Q: The target is a DNA-binding transcriptional regulator from Actinomycetota, and the binder is a 65-residue miniprotein. Structures and binding outcomes here all come from computation; none has been measured.

Target sequence: MQELFEAIRSLETPRETESFFRDLCTLSELEAMAHRWEVARLVEQGLPYVEIAERTGASTTTVTRVAHWLRHGEGGYRAVLDRATS

Starting binder sequence: PSEEEDLELYRAAKESFLRSLERTRRLKESGRYEEAKDVFENGMAAMIGALQVWAERNGWRPLVQ

Predicted starting complex, target first:
């Protein structure tokens, strides 16, 4: 865990960071994270959680956890959503 | 969006992800492994989301699709 933290902290640009994640993750892992990000976007739009689960393939438990993190996490989803929709 | 706004997005997302990693570590040390997994996965998803938005705005190939 600490080694990952230090690696991320050392990255200075979005392009460098993208390359790091492409090297670190399998395509399947990236797809799983992208699906979770899609859930966050749909929660922000106000869609019913069952509909979100159906559209994304996520469980309703996953949708609920993403919605909770959007409200009470470290601000990551919020930072992206606020800037992506502006 | 300006280049300045893209860099702001990147920096904010990175700082948030770093905080998520620290929270993950603390939860694991406390034996709260399911919470740690949830924090890590959501932190990762937010970071990936930021990179996807950045790639889209700058005409780069997205990480997925």
């Amino acid at each position: 865990m600490q080694e990952l933290f230090e690696a991320i902290r050392s990255l200075e640009t979005p392009r460098e960071t993208e390359s790091f994640f492409r090297d670190l993750c399998t395509l399947s892992e990236l797809e799983a994270m992208a699906h979770r990000w899609e859930v966050a976007r749909l929660v922000e739009q106000g869609l019913p959680y069952v509909e979100i689960a159906e559209r994304t393939g996520a469980s309703t438990t996953t949708v609920t956890r993403v919605a909770h993190w959007l409200r009470h996490g470290e601000g990551g989803y919020r930072a992206v959503l606020d800037r992506a929709t502006s | 969006p300006s280049e300045e706004e893209d860099l702001e997005l990147y920096r904010a997302a990175k700082e948030s992800f770093l905080r998520s990693l620290e929270r993950t570590r603390r939860l694991k040390e406390s034996g709260r492994y399911e919470e740690a997994k949830d924090v890590f996965e959501n932190g990762m998803a937010a970071m990936i989301g930021a990179l996807q938005v950045w790639a889209e705005r700058n005409g780069w190939r997205p990480l997925v699709q």

Q: The first round pairs two mutations in the binder's helix 2, F40->W/A46->D. What do the old residues touch, and what follows?

A: F40 packs against the target's L4, while A46 rests on the target's G76 and Y77. The double mutant is predicted to bind far worse, so the template stays as it is. The model no longer settles on a trustworthy complex, leaving no new contacts to read. An acidic group pressed against Y77 may be a poor fit, but this pair cannot show which mutation does the harm.

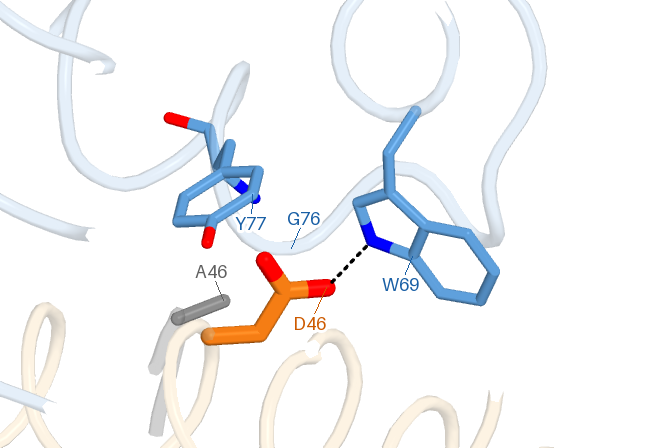
Close-up of A46->D near the target's W69, G76 and Y77, with the old side chain in gray, the new one in orange and the target's residues in blue. Throughout, dashed lines are the polar contacts of just the one model drawn; the text follows the consensus of the predictions, so the two can differ.

Q: Next come E22->D in helix 1 and M44->F in helix 2, made together. What changes?

A: E22 only grazes the target's F5, whereas M44 is buried against the target's F21 and M33. Predicted binding is essentially unchanged, and the template is kept. D22 still only grazes F5. F44 holds on to F21 and M33 and also reaches the target's C25, while the binder's D38 loses its salt bridge with the target's R36. The likely reading is that one bulky greasy side chain stands in for another at 44.

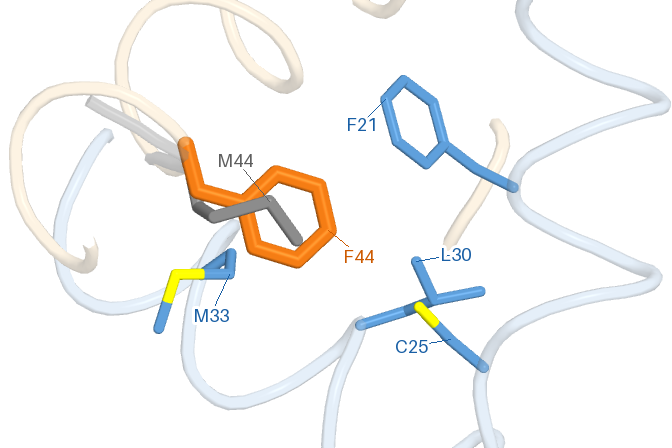
Close-up of M44->F beside the target's F21, C25, L30 and M33.

Q: The following round has a single mutation, A46->W. How does it do?

A: The alanine is a small residue lying on the target's G76 and Y77. With tryptophan there, computed binding goes down sharply, and the template does not change. Once more the model gives no complex worth trusting, so no contacts can be compared. Because this mutation stands alone, the loss belongs to it. The probable cause is size: a large ring system has to fit where only a methyl group sat.

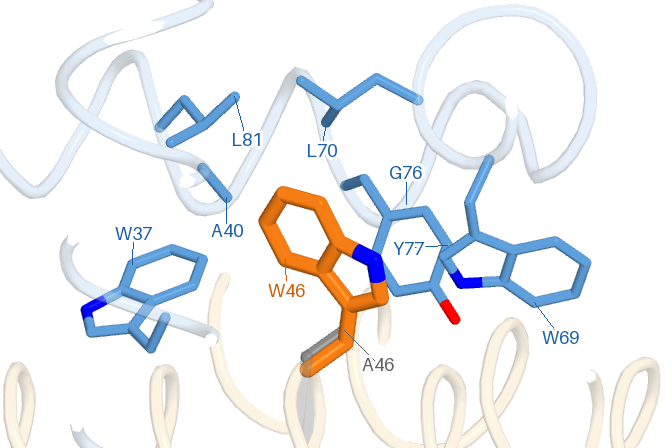
Close-up of A46->W with the target's W37, A40, W69, L70, G76, Y77 and L81.

Q: What about V39->A, also in helix 2?

A: V39 packs on the target's W69. The modelled interaction gets stronger with alanine, so A39 is carried forward into the template. A39 still touches W69, and the side chain of the binder's R23 gains a hydrogen bond to the backbone of the target's H72. A smaller side chain may simply sit more comfortably beside that broad aromatic ring.

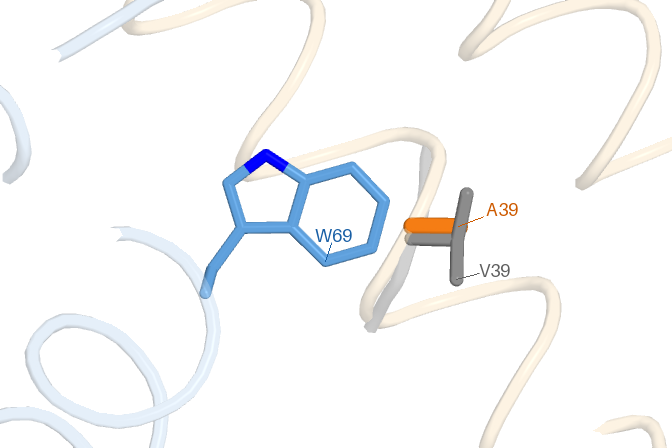
Close-up of V39->A beside the target's W69.

Q: In helix 1, L18->F is tried on its own. What does the model say?

A: L18 nestles among the target's F5, I8 and R9. Phenylalanine is predicted to bind worse, and the template keeps its leucine. F18 still meets F5 and R9 but loses I8. Nearby, the binder's L21 lets go of the target's L4, and S16 loses its hydrogen bond to the backbone of G76. The larger, flat ring probably fills this greasy spot less well than leucine does.

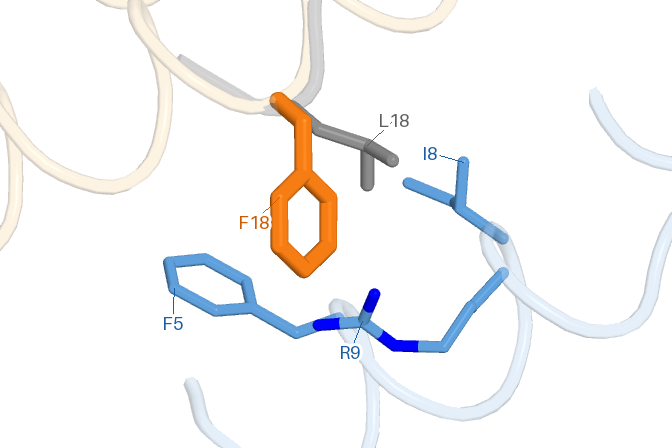
Close-up of L18->F with the target's F5, I8 and R9.

Q: E41->Y swaps an acid for an aromatic in helix 2. What happens there?

A: E41 forms a salt bridge with the target's R36 and packs along it. Predicted binding comes out about level, so the mutation is not adopted. Y41 gives up the salt bridge but packs on both R36 and the target's M33. Greasy contact seems to make up for the lost charge pairing, which suggests that the salt bridge is useful here without being essential.

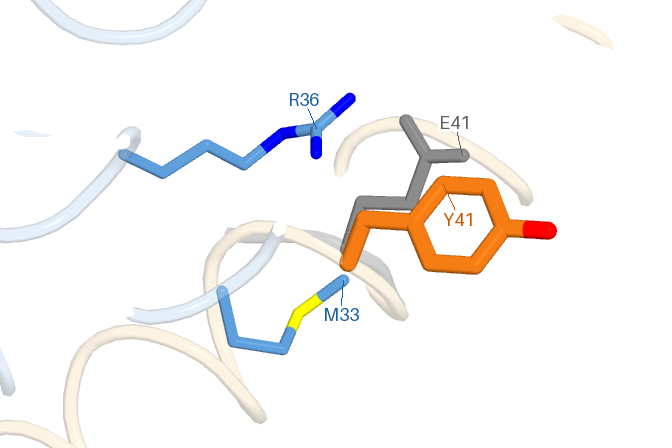
Close-up of E41->Y with the target's M33 and R36.

Q: Then L9->F/L51->Y, one mutation in each helix. What is the result?

A: L9 packs on the target's V80 and R83, and L51 on the target's P14, T17 and F21. Together the mutations are predicted to weaken binding, and neither is kept. F9 holds the same two partners. Y51 stays on P14 and adds packing and a hydrogen bond to the target's E18, but it loses T17 and F21. Trading greasy contact for a polar one at 51 could be the cost, though the pair does not isolate it.

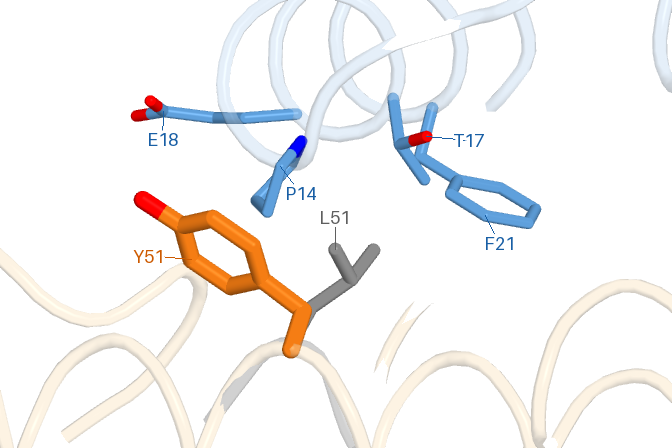
Close-up of L51->Y with the target's P14, T17, E18 and F21.

Q: P62->R lies in the loop near the C-terminus. Does it matter?

A: P62 meets the target through its own backbone, which hydrogen-bonds to R22. Computed binding barely moves, and the template stands. R62 makes the same backbone hydrogen bond, although the neighbouring R61 loses its own. Since the side chain at 62 has no listed contact before or after, it is no surprise that changing it has little effect.

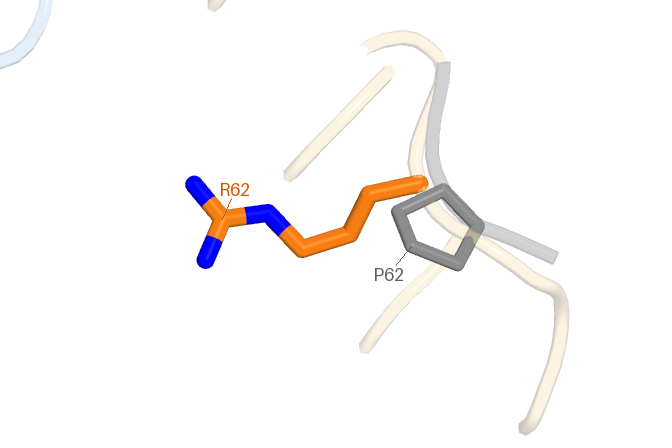
Close-up of P62->R, where no target residue is close enough to be drawn.

Q: The next round combines Y10->F in helix 1 with W60->E in the loop. How do they fare?

A: Y10 packs on the target's E12, T13, P14 and T17, with hydrogen bonds to T17 and to the backbone of T13. W60 packs on the target's E18. The pair is predicted to bind better, and both mutations join the template. F10 loses the hydrogen bonds but keeps all the packing and adds L11. E60 forms a salt bridge with the target's R15. That new pairing of opposite charges may help, but the two contributions cannot be separated.

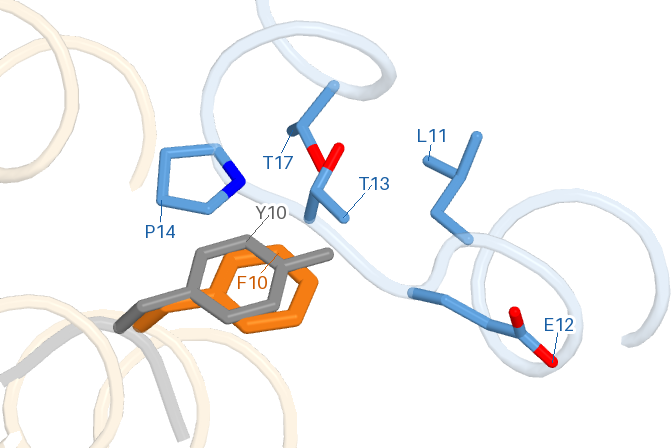
Close-up of Y10->F with the target's L11, E12, T13, P14 and T17.

Q: L9->W/N42->F puts larger aromatics in both helices. What comes of it?

A: L9 covers the target's V80 and R83, while N42 packs on the target's W69 and Y77 and hydrogen-bonds to Y77. The modelled interaction becomes much weaker, and the template is unchanged. W9 keeps its partners. F42 adds V66 and L70 but gives up the hydrogen bond, and the binder's S16 and R19 lose theirs to the backbone of the target's E74. The added bulk may be disturbing its surroundings, though which ring is responsible stays open.

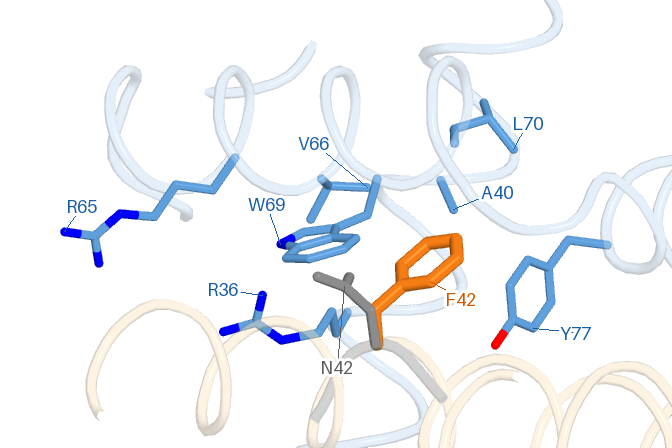
Close-up of N42->F with the target's R36, A40, R65, V66, W69, L70 and Y77.

Q: Three mutations arrive together next: S16->A/E41->D/W54->I. What do they do?

A: S16 hydrogen-bonds to the backbone of the target's E74, E41 has its salt bridge with R36, and W54 packs on the target's P14, R15 and E18. Predicted binding is improved, so all three are carried forward. A16 merely brushes E74, G75 and G76. D41 keeps the salt bridge and also packs on R36 and M33, and I54 touches only P14. On balance the contacts do not explain the gain, and no single mutation can claim it.

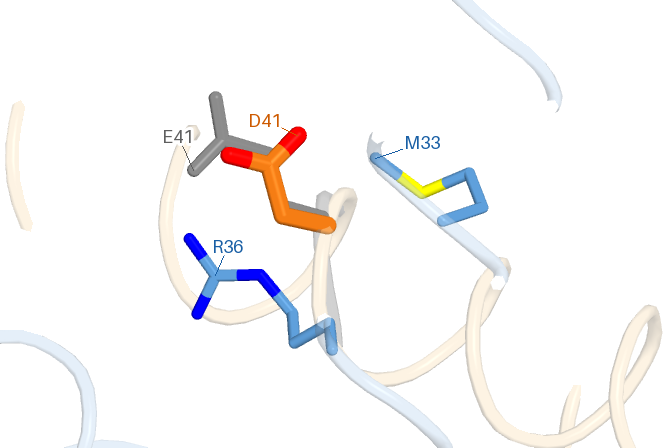
Close-up of E41->D with the target's M33 and R36.

Q: L9->Q/L51->M revisits two positions. What does the model give?

A: In the template, L9 lies on the target's V80 and R83, and L51 on P14, T17 and F21. This combination is predicted to bind worse and is dropped. Q9 hydrogen-bonds to the backbone of the target's A79 and V80 but no longer packs on V80, and M51 loses F21. The binder's R57 also loses its hydrogen bond to the backbone of R83. Giving up greasy contact for polar contact at 9 may be part of the cost, but the pair leaves that unsettled.

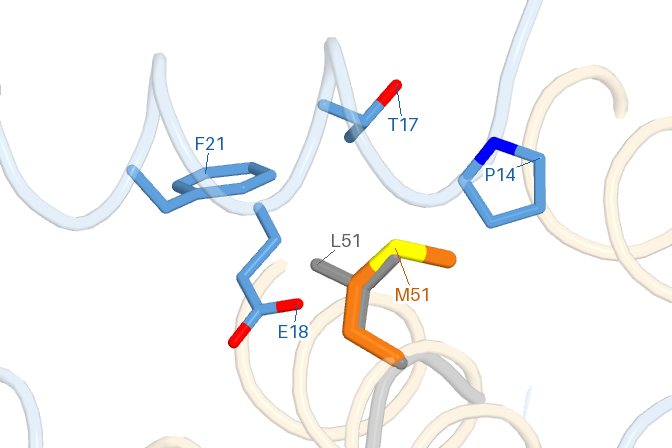
Close-up of L51->M with the target's P14, T17, E18 and F21.

Q: What if position 41 goes back, with D41->E alone?

A: D41 packs on the target's M33 and R36 and pairs its charge with R36. Predicted binding is unchanged, and the template keeps aspartate. E41 makes exactly the same set of contacts. Both side chains carry the same negative charge and differ by only one carbon in length, so the arginine is probably served equally well by either.

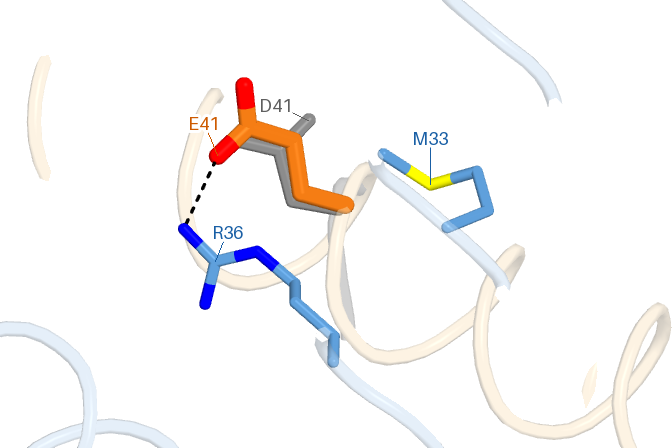
Close-up of D41->E with the target's M33 and R36.

Q: F10->N/A46->V/L51->I touches three contact positions. How does it turn out?

A: F10 packs on the target's L11, E12, T13, P14 and T17, A46 on G76 and Y77, and L51 on P14, T17 and F21. Computed binding goes down, and none of the three is kept. N10 retains only P14, plus a hydrogen bond to T17. V46 holds the same partners as alanine, and I51 exchanges P14 for E18. The shrunken contact at 10, where a small polar group replaces a ring, is a plausible cause but not an isolated one.

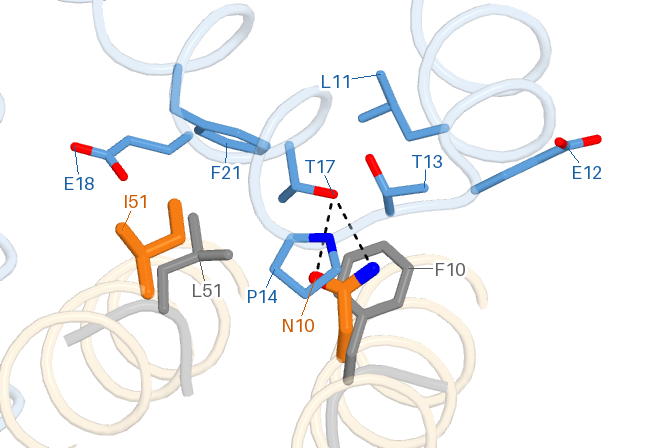
Close-up of F10->N and L51->I with the target's L11, E12, T13, P14, T17, E18 and F21.

Q: Another triple follows, A12->E/T24->L/A46->M. What is predicted?

A: A12 only skims the target's A79 and R83, T24 packs on the target's M1, and A46 sits on G76 and Y77. Binding is predicted to be far worse, and the template remains. E12 still only skims the surface, and L24 has no lasting contact. M46 leaves G76 for W37 and V80, while the binder's R19 loses its salt bridge with the target's E74. Extra length at 46 is a reasonable suspect, given what tryptophan does there alone, but three mutations share the result.

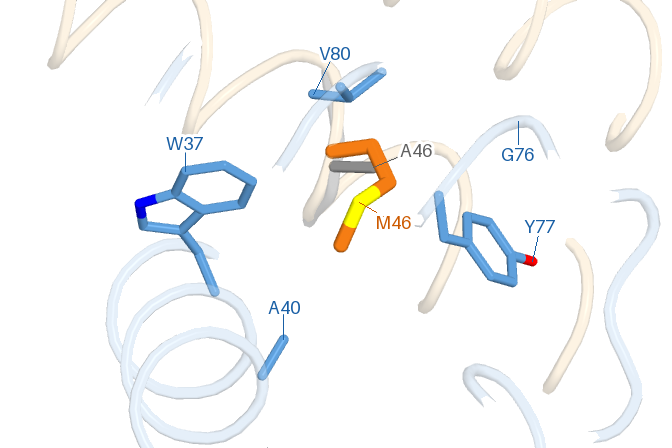
Close-up of A46->M with the target's W37, A40, G76, Y77 and V80.

Q: S20->Y/A39->M enlarges two side chains near W69. What does that bring?

A: S20 hardly meets the target's W69 and E74, and A39 packs on W69. The pair is predicted to bind worse, so the template is untouched. Y20 now packs on W69, G73 and E74 and hydrogen-bonds to the backbone of E74, while M39 stays on W69. Yet the binder's R23 loses its packing on W69. More contacts do not mean better predicted binding here, perhaps because the space around that tryptophan becomes crowded.

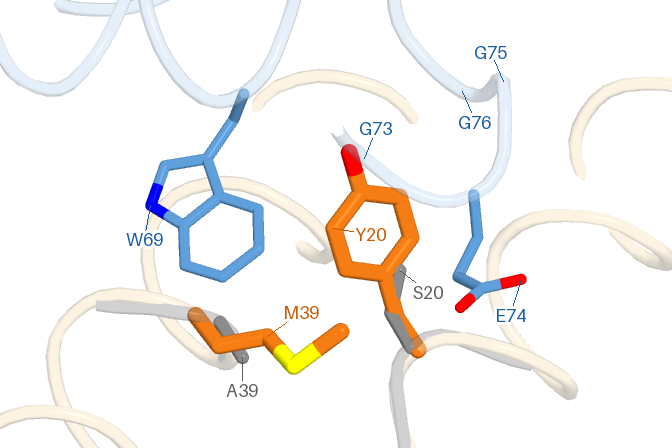
Close-up of S20->Y and A39->M with the target's W69, G73, E74, G75 and G76.

Q: R61->Q removes a positive charge from the loop. Any effect?

A: R61 sits at the edge, just within reach of the target's E18 and R22. The modelled interaction holds steady, and the template keeps its arginine. Q61 skims the same two residues. With so little contact to begin with, the lost charge probably has little to act on.

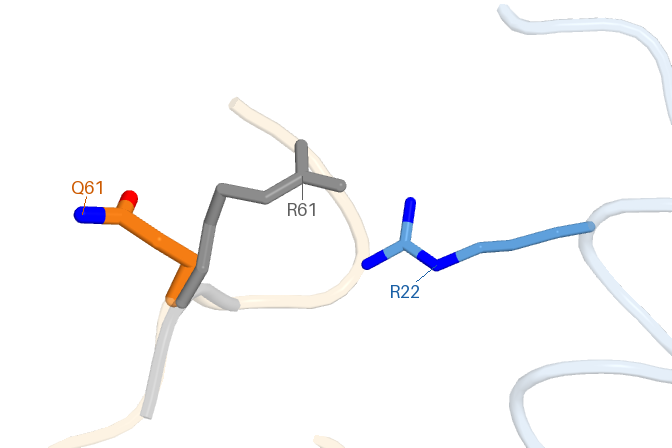
Close-up of R61->Q near the target's R22.

Q: L18->K/A39->V changes one residue in each helix. Which way does it go?

A: L18 packs on the target's F5, I8 and R9, and A39 on W69. Predicted binding is reduced by a wide margin, and both mutations are discarded. K18 keeps only F5, while V39 still packs on W69. A positive charge placed among greasy residues and close to the target's own R9 is a likely problem, though valine's share is not separated out.

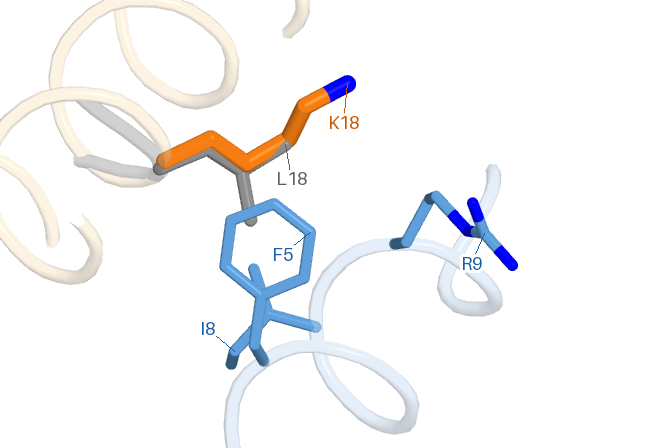
Close-up of L18->K with the target's F5, I8 and R9.

Q: And L9->E/E22->M/A45->I?

A: L9 packs on the target's V80 and R83, E22 grazes F5, and A45 packs on M33, R36 and Y77. The triple mutant is predicted to bind far worse, and the template stands. E9 loses V80, M22 gains packing on F5, and I45 adds W37. Meanwhile, the binder's R19 loses its salt bridge with E74. Charge replacing grease at 9 may contribute, but the three effects cannot be told apart.

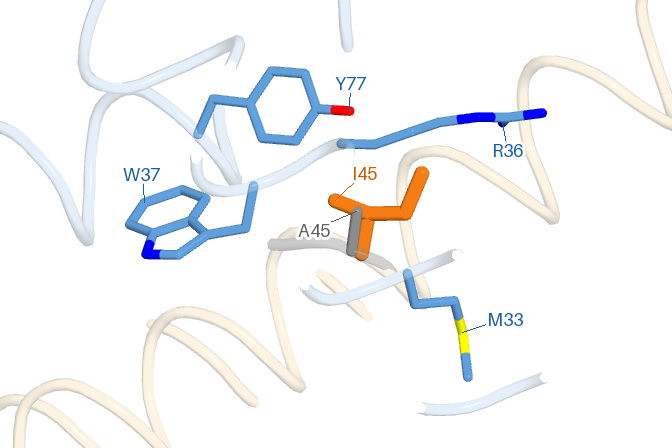
Close-up of A45->I with the target's M33, R36, W37 and Y77.

Q: So which design stands at the end?

A: It is the template carrying Y10->F, S16->A, V39->A, E41->D, W54->I and W60->E, and it is predicted to bind far better than the starting design.

Final binder sequence: PSEEEDLELFRAAKEAFLRSLERTRRLKESGRYEEAKDAFDNGMAAMIGALQVIAERNGERPLVQ

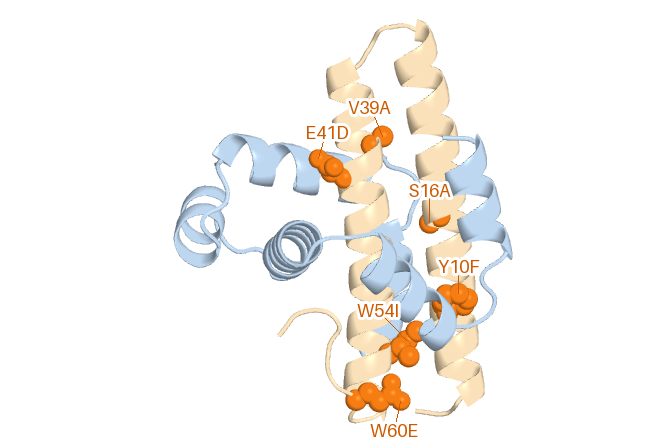
The whole final complex, with the target in pale blue, the binder in pale orange and the side chains that differ from the start as orange spheres.

Q: What, then, does this target want from a binder?

A: The predictions favor two helices that lay greasy side chains on the target, with charges placed at the rim. In helix 1, L18 should stay leucine beside F5, I8 and R9: phenylalanine alone costs binding, and lysine appears in a much weaker pair. L9 suits V80 and R83. Its aromatic, polar and acidic replacements all sit in losing combinations, so the case for leucine is suggestive rather than proven. An aromatic at 10 covers the stretch from L11 to T17, and phenylalanine belongs to an improved pair.

In helix 2, small residues are favored where the target's aromatics come close. Alanine at 39, beside W69, is the clearest single gain. Alanine at 46, on G76 and Y77, is best left alone: tryptophan by itself is very costly, and every other replacement there falls in a losing combination. Leucine at 51 has the same kind of indirect support, against P14, T17 and F21.

Position 41 is forgiving, since aspartate, glutamate and even tyrosine come out about equal next to M33 and R36. In the loop, glutamate at 60 can pair with R15 and is part of an improved pair, while side chains at 61 and 62 matter little.

What to avoid is bulk at 46, a ring at 18 and, with less certainty, charge at 9 or 18. Nor should contacts simply be counted, because some rounds add them and still lose predicted binding.